The target is a CRISPR-associated protein from unclassified Alistipes.

Target sequence: MLINFSNHPLEQWGPRQRQEAVTRWGAIEDMAFPAIDPTWSREELLPLVETCFEQCRDRAEQYGCEVAFHIMGESVFCFHLIGRLMKAGYTVVASTTVRDVAYRTDGLKLSQFEFIRFREY

Starting minibinder sequence: GEYYPNLSDQQLEDAFYDTFGAEQPPASELTGDFTLAERRLDNGRQVVLAIRRNDDGTFDAAAFEIPDAGLSDDEVEELAREKLANV

Predicted starting complex, target first:
Amino acid sequence: MLINFSNHPLEQWGPRQRQEAVTRWGAIEDMAFPAIDPTWSREELLPLVETCFEQCRDRAEQYGCEVAFHIMGESVFCFHLIGRLMKAGYTVVASTTVRDVAYRTDGLKLSQFEFIRFREY
Amino acid sequence: GEYYPNLSDQQLEDAFYDTFGAEQPPASELTGDFTLAERRLDNGRQVVLAIRRNDDGTFDAAAFEIPDAGLSDDEVEELAREKLANV
């Protein structure tokens, strides 16, 4: 089971990314990524990190199979959450992508994005 | 902004033309899982067409403008992904 706790819900994923996750972990579920208030200090952020860690752990304990977490989003929140999850023994991954940018002579910028792999922390 | 679900190749070309007034590359050249087309206007605003390739070979697209904001490339990408996700 892969739990997608990222700012990219599964409906944004391309077919290669979904297929690779299903092949590796069997199934995928979304977990809503919280809004991170940009005015928060670390001290104000950490209670949310604790709450989300408990939700991740409780969700993972409901499954009878190995669980991994896909985490991408606001950098400081993710750093703390990933650290907590890894200390608890969970596998955490992120997605890598390639970005190909072309500029046309008519002034149009065309950016194409392609999923490459899941990378473990 | 405008949202276009399940576009065929021709319907995507029509949406691209409606958004920019220019021909799109052939759909076979859109190899990414997600494509972002952007044009900056003389007043500093940007017109954006975000395109996601679906499993069945159709496309979802969202057209929108970025007013006044000096968004980075990463911020534009994230906004575009949000526009496609919230349909």
């Amino acid at each position: 089971m892969l739990i997608n706790f990222s700012n990219h819900p599964l409906e944004q994923w391309g077919p290669r990314q979904r297929q690779e996750a299903v092949t590796r972990w069997g199934a995928i579920e979304d977990m809503a990524f919280p809004a991170i208030d940009p005015t928060w200090s670390r001290e104000e952020l950490l209670p949310l990190v604790e709450t989300c860690f408990e939700q991740c752990r409780d969700r993972a304990e409901q499954y009878g199979c190995e669980v991994a977490f896909h985490i991408m989003g606001e950098s400081v929140f993710c750093f703390h959450l990933i650290g907590r999850l890894m200390k608890a023994g969970y596998t955490v991954v992120a997605s890598t992508t390639v970005r190909d940018v072309a500029y046309r002579t008519d002034g149009l910028k065309l950016s194409q994005f392609e999923f490459i792999r899941f990378r473990e922390y | 902004g405008e949202y276009y679900p399940n576009l065929s190749d021709q319907q995507l070309e029509d949406a691209f033309y409606d958004t920019f007034g220019a021909e799109q590359p052939p759909a076979s050249e859109l190899t990414g899982d997600f494509t972002l087309a952007e044009r900056r206007l003389d007043n500093g605003r940007q017109v954006v067409l975000a395109i996601r390739r679906n499993d069945d070979g159709t496309f979802d697209a969202a057209a929108f403008e970025i007013p006044d904001a000096g968004l980075s490339d990463d911020e534009v990408e994230e906004l575009a992904r949000e526009k496609l996700a919230n349909v």

All structures and binding effects here are computed predictions rather than laboratory measurements.

The first step is Asp55Leu, in a binder loop where the aspartate rests on target Pro15 and forms a salt bridge with target Arg18. Against the starting design, the variant wins on predicted affinity and becomes the reference, the design that further mutations build on. Leucine lies against target Pro15 and Arg16, and this nonpolar packing plausibly outweighs the lost salt bridge and the hydrogen bonds lost elsewhere.

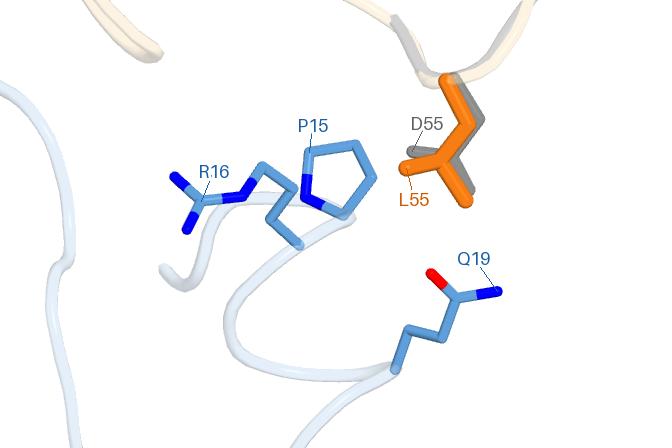
Asp55Leu beside target Pro15, Arg16 and Gln19, with the old side chain gray, the new one orange and target residues blue. Here and below, any dashes link polar atoms that lie close in one sampled model; the text follows the consensus of the predictions, so the two can differ.

Arg39Lys alters a residue on the binder's second strand that forms a salt bridge with target Asp106. With this mutation, the target is expected to be held about equally tightly, so the reference stands. Lysine hydrogen-bonds to the backbone of Asp106 instead, apparently an even trade.

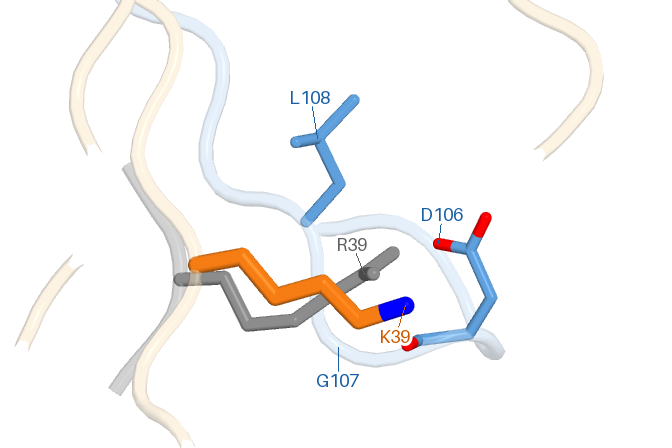
Arg39Lys near target Asp106, Gly107 and Leu108.

Ala22Val enlarges a binder loop residue that only grazes target Asp106. Per the model, it probably leaves recognition intact, and alanine stays. Valine brushes target Arg104, Asp106 and Leu108, presumably too lightly for its extra carbons to matter.

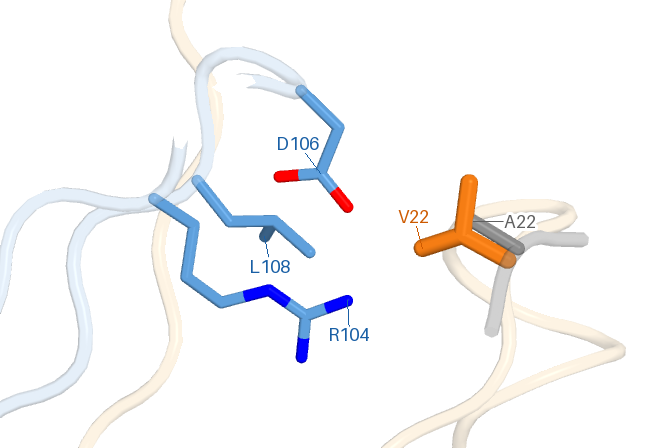
Ala22Val near target Arg104, Asp106 and Leu108.

Arg52His, on the binder's third strand, replaces a side chain lying against target Pro15. The result is a predicted loss of affinity, and arginine stays. Histidine hydrogen-bonds to the backbone of target Glu11 and Gln12, but binder Asp33 loses its contacts with target Arg16, Glu114 and Phe115. The local gains may not cover that cost.

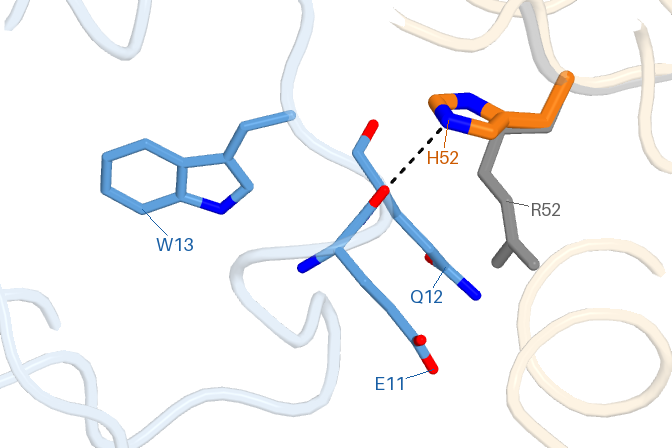
Arg52His with target Glu11, Gln12 and Trp13.

Glu23Pro changes a binder loop residue whose backbone hydrogen-bonds to target Arg104. Following the mutation, the modelled complex shows essentially unchanged binding, and the reference stands. Proline drops the bond and merely skims target Asp106, which suggests the bond is worth little.

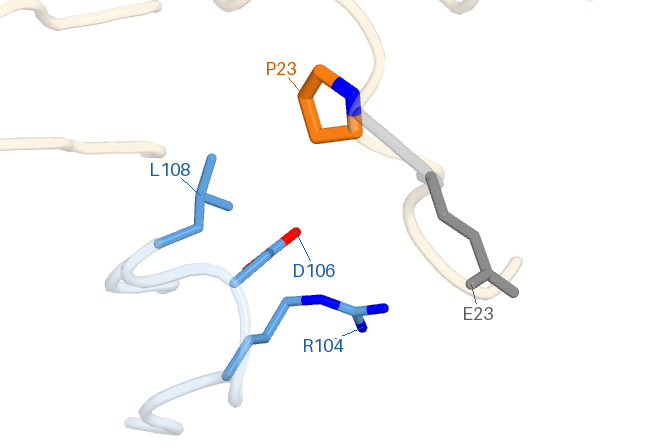
Glu23Pro with target Arg104, Asp106 and Leu108.

Glu23Asn + Glu77Gln + Ala85His revisits that position and alters the binder's second helix, where Glu77 meets target Phe113 and Ala85 meets target Glu11 and Gln12. Against the reference, the variant ties on predicted affinity and is set aside. Asn23 leans on target Asp106, Gln77 still meets target Phe113, and His85 retains target Glu11. Contacts elsewhere come and go, perhaps cancelling out.

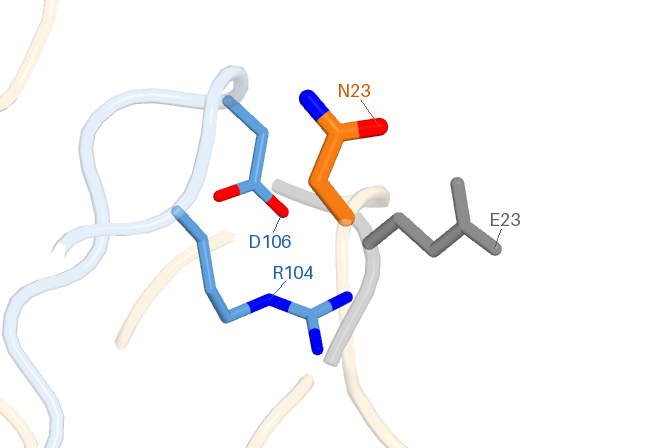
Glu23Asn beside target Arg104 and Asp106.

Next is Phe16Leu + Asp33Gln + Asn54Asp. Phe16, in the binder's first helix, touches target Leu108, while Asn54, on the third strand, grazes target Pro15. Asp33, on the second strand, forms a salt bridge with target Arg16, rests on target Glu114 and hydrogen-bonds to the backbone of target Phe113 and Phe115. The prediction is that this variant holds the target more weakly, so it is dropped. Leu16 has no lasting contact and Asp54 only brushes target Glu11. Gln33 keeps the backbone pairing with target Phe113 but loses the salt bridge and the bond to target Phe115, a plausible cause that this step cannot isolate.

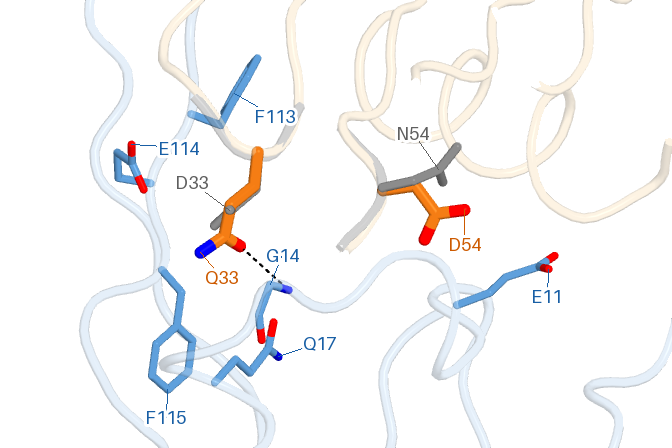
Asp33Gln and Asn54Asp with target Glu11, Gly14, Gln17 and Phe113 to Phe115.

Leu36Gln alters the binder's second strand where its backbone pairs with target Ser111. Per the model, it probably impairs recognition severely, and leucine stays. The variant cannot be placed reliably on the target, so its contacts are unknown. Leucine lies against target Phe113 in the starting design, suggesting a nonpolar site where an amide would shed water without finding hydrogen-bond partners.

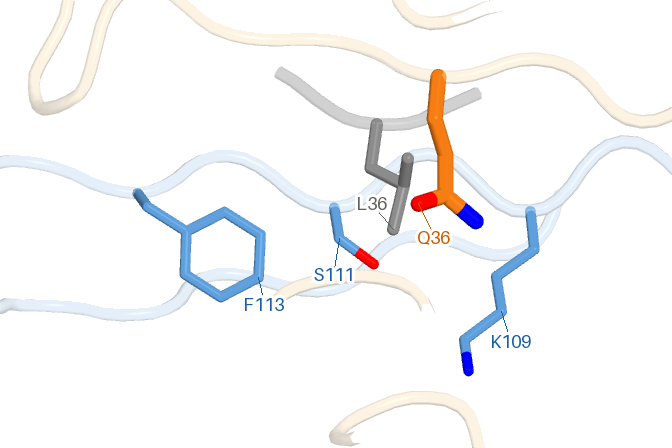
Leu36Gln overlaid on the reference pose, with target Lys109, Ser111 and Phe113.

Asp33Arg reverses the charge of the binder residue paired with target Arg16. It brings a large predicted loss of affinity and is discarded. The binder shifts, Arg33 makes only glancing contacts with target Gln12 to Pro15 and Phe113, and binder Leu55 leaves target Pro15. Replacing an attraction with a bulky like charge probably drives the displacement.

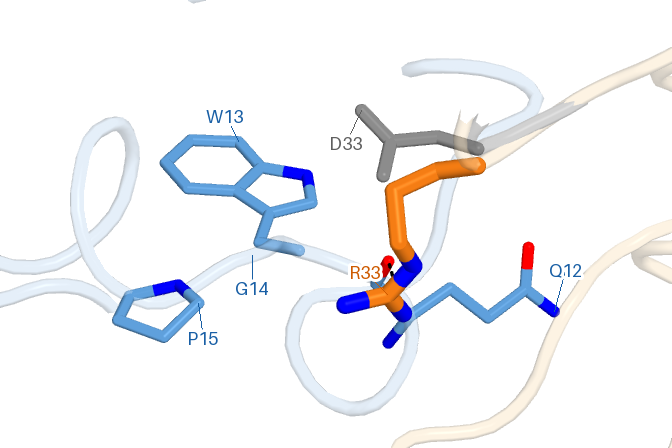
Asp33Arg with target Gln12, Trp13, Gly14 and Pro15.

Glu23Tyr + Ala37Lys changes the binder loop residue bonded to target Arg104 and a second-strand alanine lightly touching target Leu108 to Leu110. Following these mutations, the modelled complex shows greatly impaired binding, and neither is kept. Tyr23 skims target Asp106, while Lys37 presses on target Leu108 and Leu110. Since position 23 tolerates other replacements, a charge against these leucines is the likelier culprit, though neither mutation is tested alone.

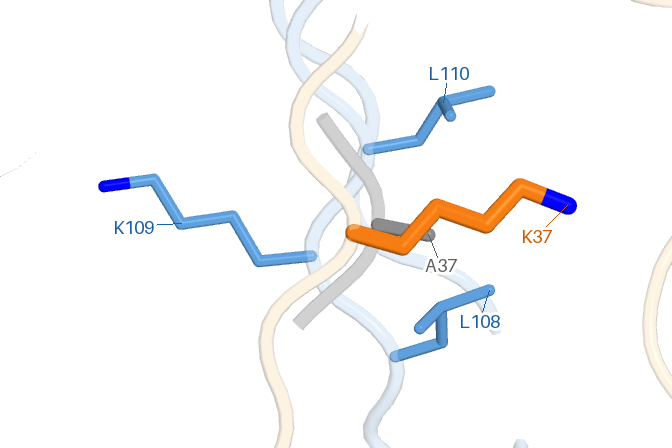
Ala37Lys beside target Leu108, Lys109 and Leu110.

Phe16Ser removes the binder ring that touches target Leu108. Against the reference, the variant ties on computed affinity and is not retained. Serine makes no lasting contact, while binder Thr31 gains a hydrogen bond to target Gln112. The ring seems dispensable, making Phe16Leu a less likely cause of the earlier triple mutant's decline.

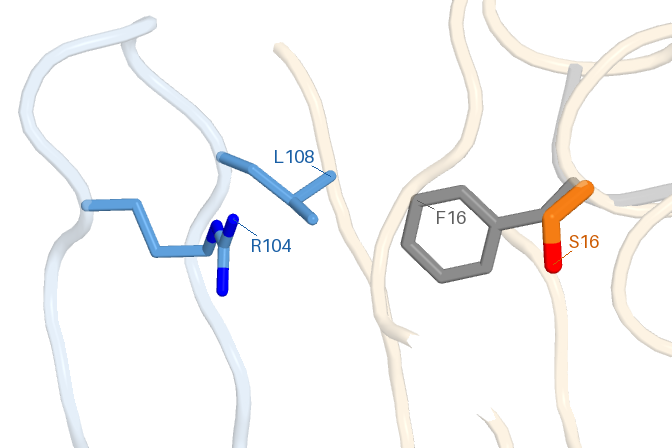
Phe16Ser with target Arg104 and Leu108.

Glu29Arg + Asp73Gln replaces two binder acids: Glu29, in a loop, bonds through its backbone to target Gln112, and Asp73, in the second helix, forms a salt bridge with target Lys109. With both changed, the target is expected to be held far more weakly, so the reference stands. No trustworthy arrangement of the complex emerges. Losing negative charge near target Lys109 and Arg104 could be responsible, but the mutations cannot be judged separately.

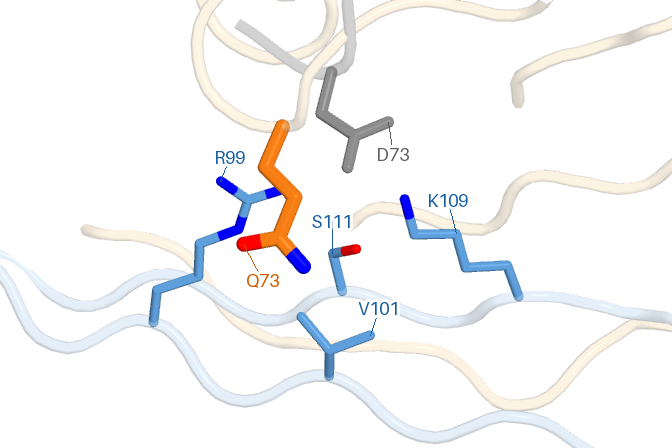
Asp73Gln overlaid on the reference pose, with target Arg99, Val101, Lys109 and Ser111.

Leu30Phe enlarges a binder loop residue nestled against target Leu110. Per the model, it probably leaves recognition intact, and leucine remains. The ring only brushes target Leu110 and Gln112, so the added bulk apparently buys no useful packing.

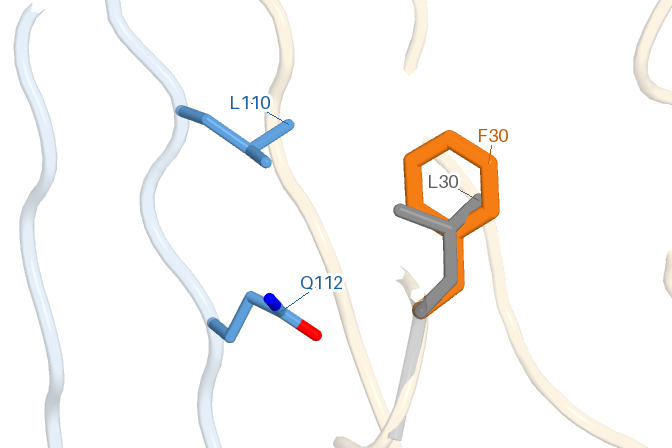
Leu30Phe near target Leu110 and Gln112.

Glu23Pro + Thr31Pro + Glu82Gln alters two binder loop residues, whose backbones bond to target Arg104 and Gln112 respectively, and a second-helix residue grazing target Gln12. The outcome is a predicted loss of affinity, and the set is dropped. The binder shifts: Pro23 keeps its bond, Pro31 rests on target Gln112, and Gln82 makes only faint contacts. Binder Gly32 loses its bond to target Gln112, and binder Asp33 its salt bridge. Proline restricts the backbone and lacks an amide hydrogen, so Pro31 may distort the approach to the strand, although it is not tested alone.

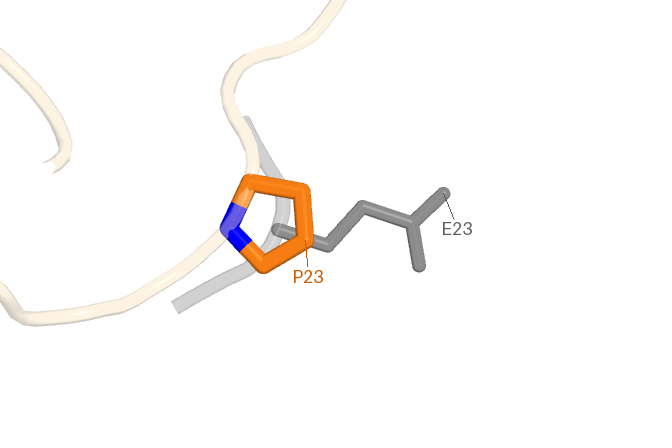
Glu23Pro, with no target residue near enough to draw.

Glu82Asn shortens the binder helix residue that grazes target Gln12. Following this mutation, predicted binding is about the same, and glutamate stays. Asparagine gains a hydrogen bond to Gln12, which may do little more than replace bonds to water.

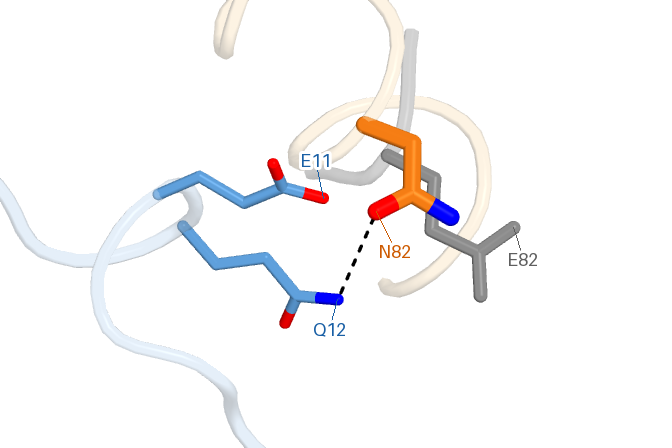
Glu82Asn beside target Glu11 and Gln12.

Thr35Ile + Leu36Ile changes neighbors on the binder's second strand, where Thr35 lies against target Leu110 and Gln112 and Leu36 pairs with the backbone of target Ser111. The variant wins on predicted affinity and becomes the new reference. Those contacts persist, Ile36 adds packing against target Phe113, and binder Pro25 settles onto target Arg104 and Leu108. Isoleucine is nonpolar and its β-branched shape favors strands, which may explain the gain, though either mutation could account for it.

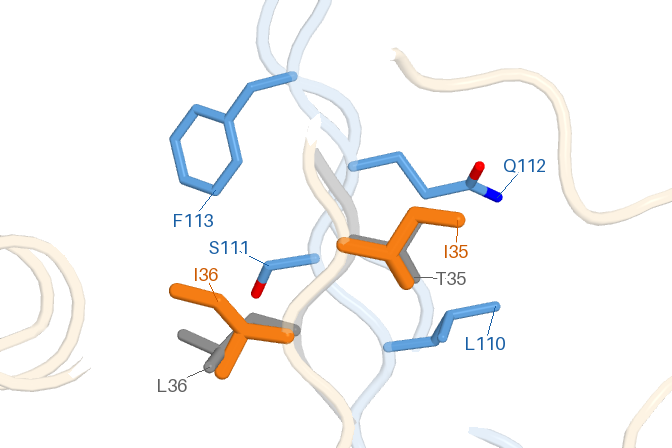
Thr35Ile + Leu36Ile with target Leu110, Ser111, Gln112 and Phe113.

Glu2Arg + Ala27Leu + Glu78Lys alters the binder's first strand, a loop and the second helix, at positions with no persistent target contact in the reference. With these mutations, the target is expected to be held more tightly, and all three join the reference. The new residues make no persistent contact either, so the contacts leave this gain unexplained.

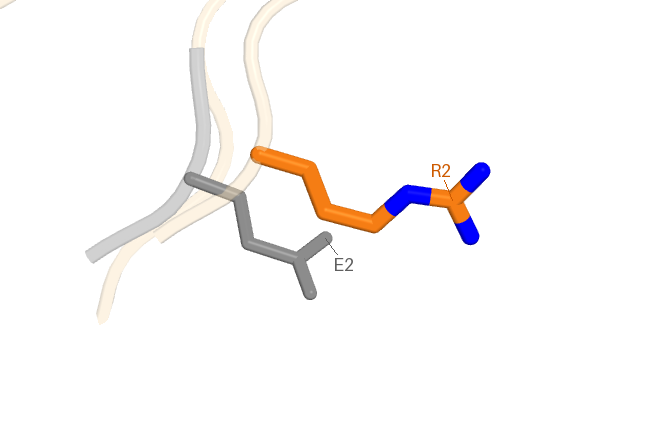
Glu2Arg, with no target residue near enough to draw.

Glu23Asp shortens a binder loop residue that now has no stable contact with the target. Per the model, it probably leaves recognition intact, and glutamate stays. Aspartate keeps the charge and likewise finds no partner, which presumably explains the tie.

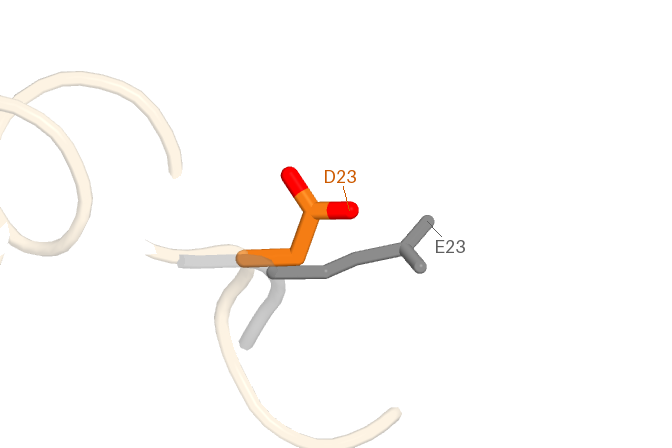
Glu23Asp, with no target residue close enough to show.

The best design overall carries Glu2Arg + Ala27Leu + Thr35Ile + Leu36Ile + Asp55Leu + Glu78Lys. It is predicted to bind far better than the start, with a confidently modelled interface.

Final sequence: GRYYPNLSDQQLEDAFYDTFGAEQPPLSELTGDFIIAERRLDNGRQVVLAIRRNLDGTFDAAAFEIPDAGLSDDEVEKLAREKLANV

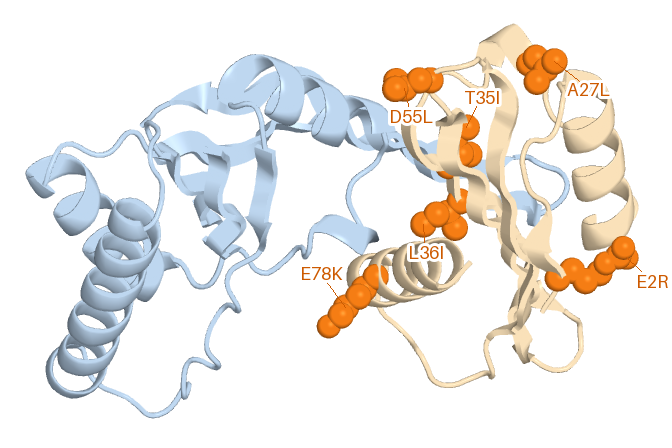
The whole final complex, with the target pale blue, the binder pale orange and the mutated side chains as orange spheres.

The predictions favor a binder whose strand at positions 33 to 38 pairs with the backbone of target Lys109, Ser111 and Phe113. Along it, they favor aspartate at 33 for target Arg16, and nonpolar residues, best as an isoleucine pair, at 35 and 36 for target Leu110 and Phe113. Binder Leu55 and Arg52 cover target Pro15, while binder acids at 73, 74 and 77 meet target Lys109 and Arg99. Binder positions 16, 22, 23, 30, 39 and 82 tolerate the single mutations tried. The predictions argue against arginine at 33, glutamine at 36 and histidine at 52 and, less certainly because they come in combinations, against lysine at 37, proline at 31 and removing the acids at 29 and 73.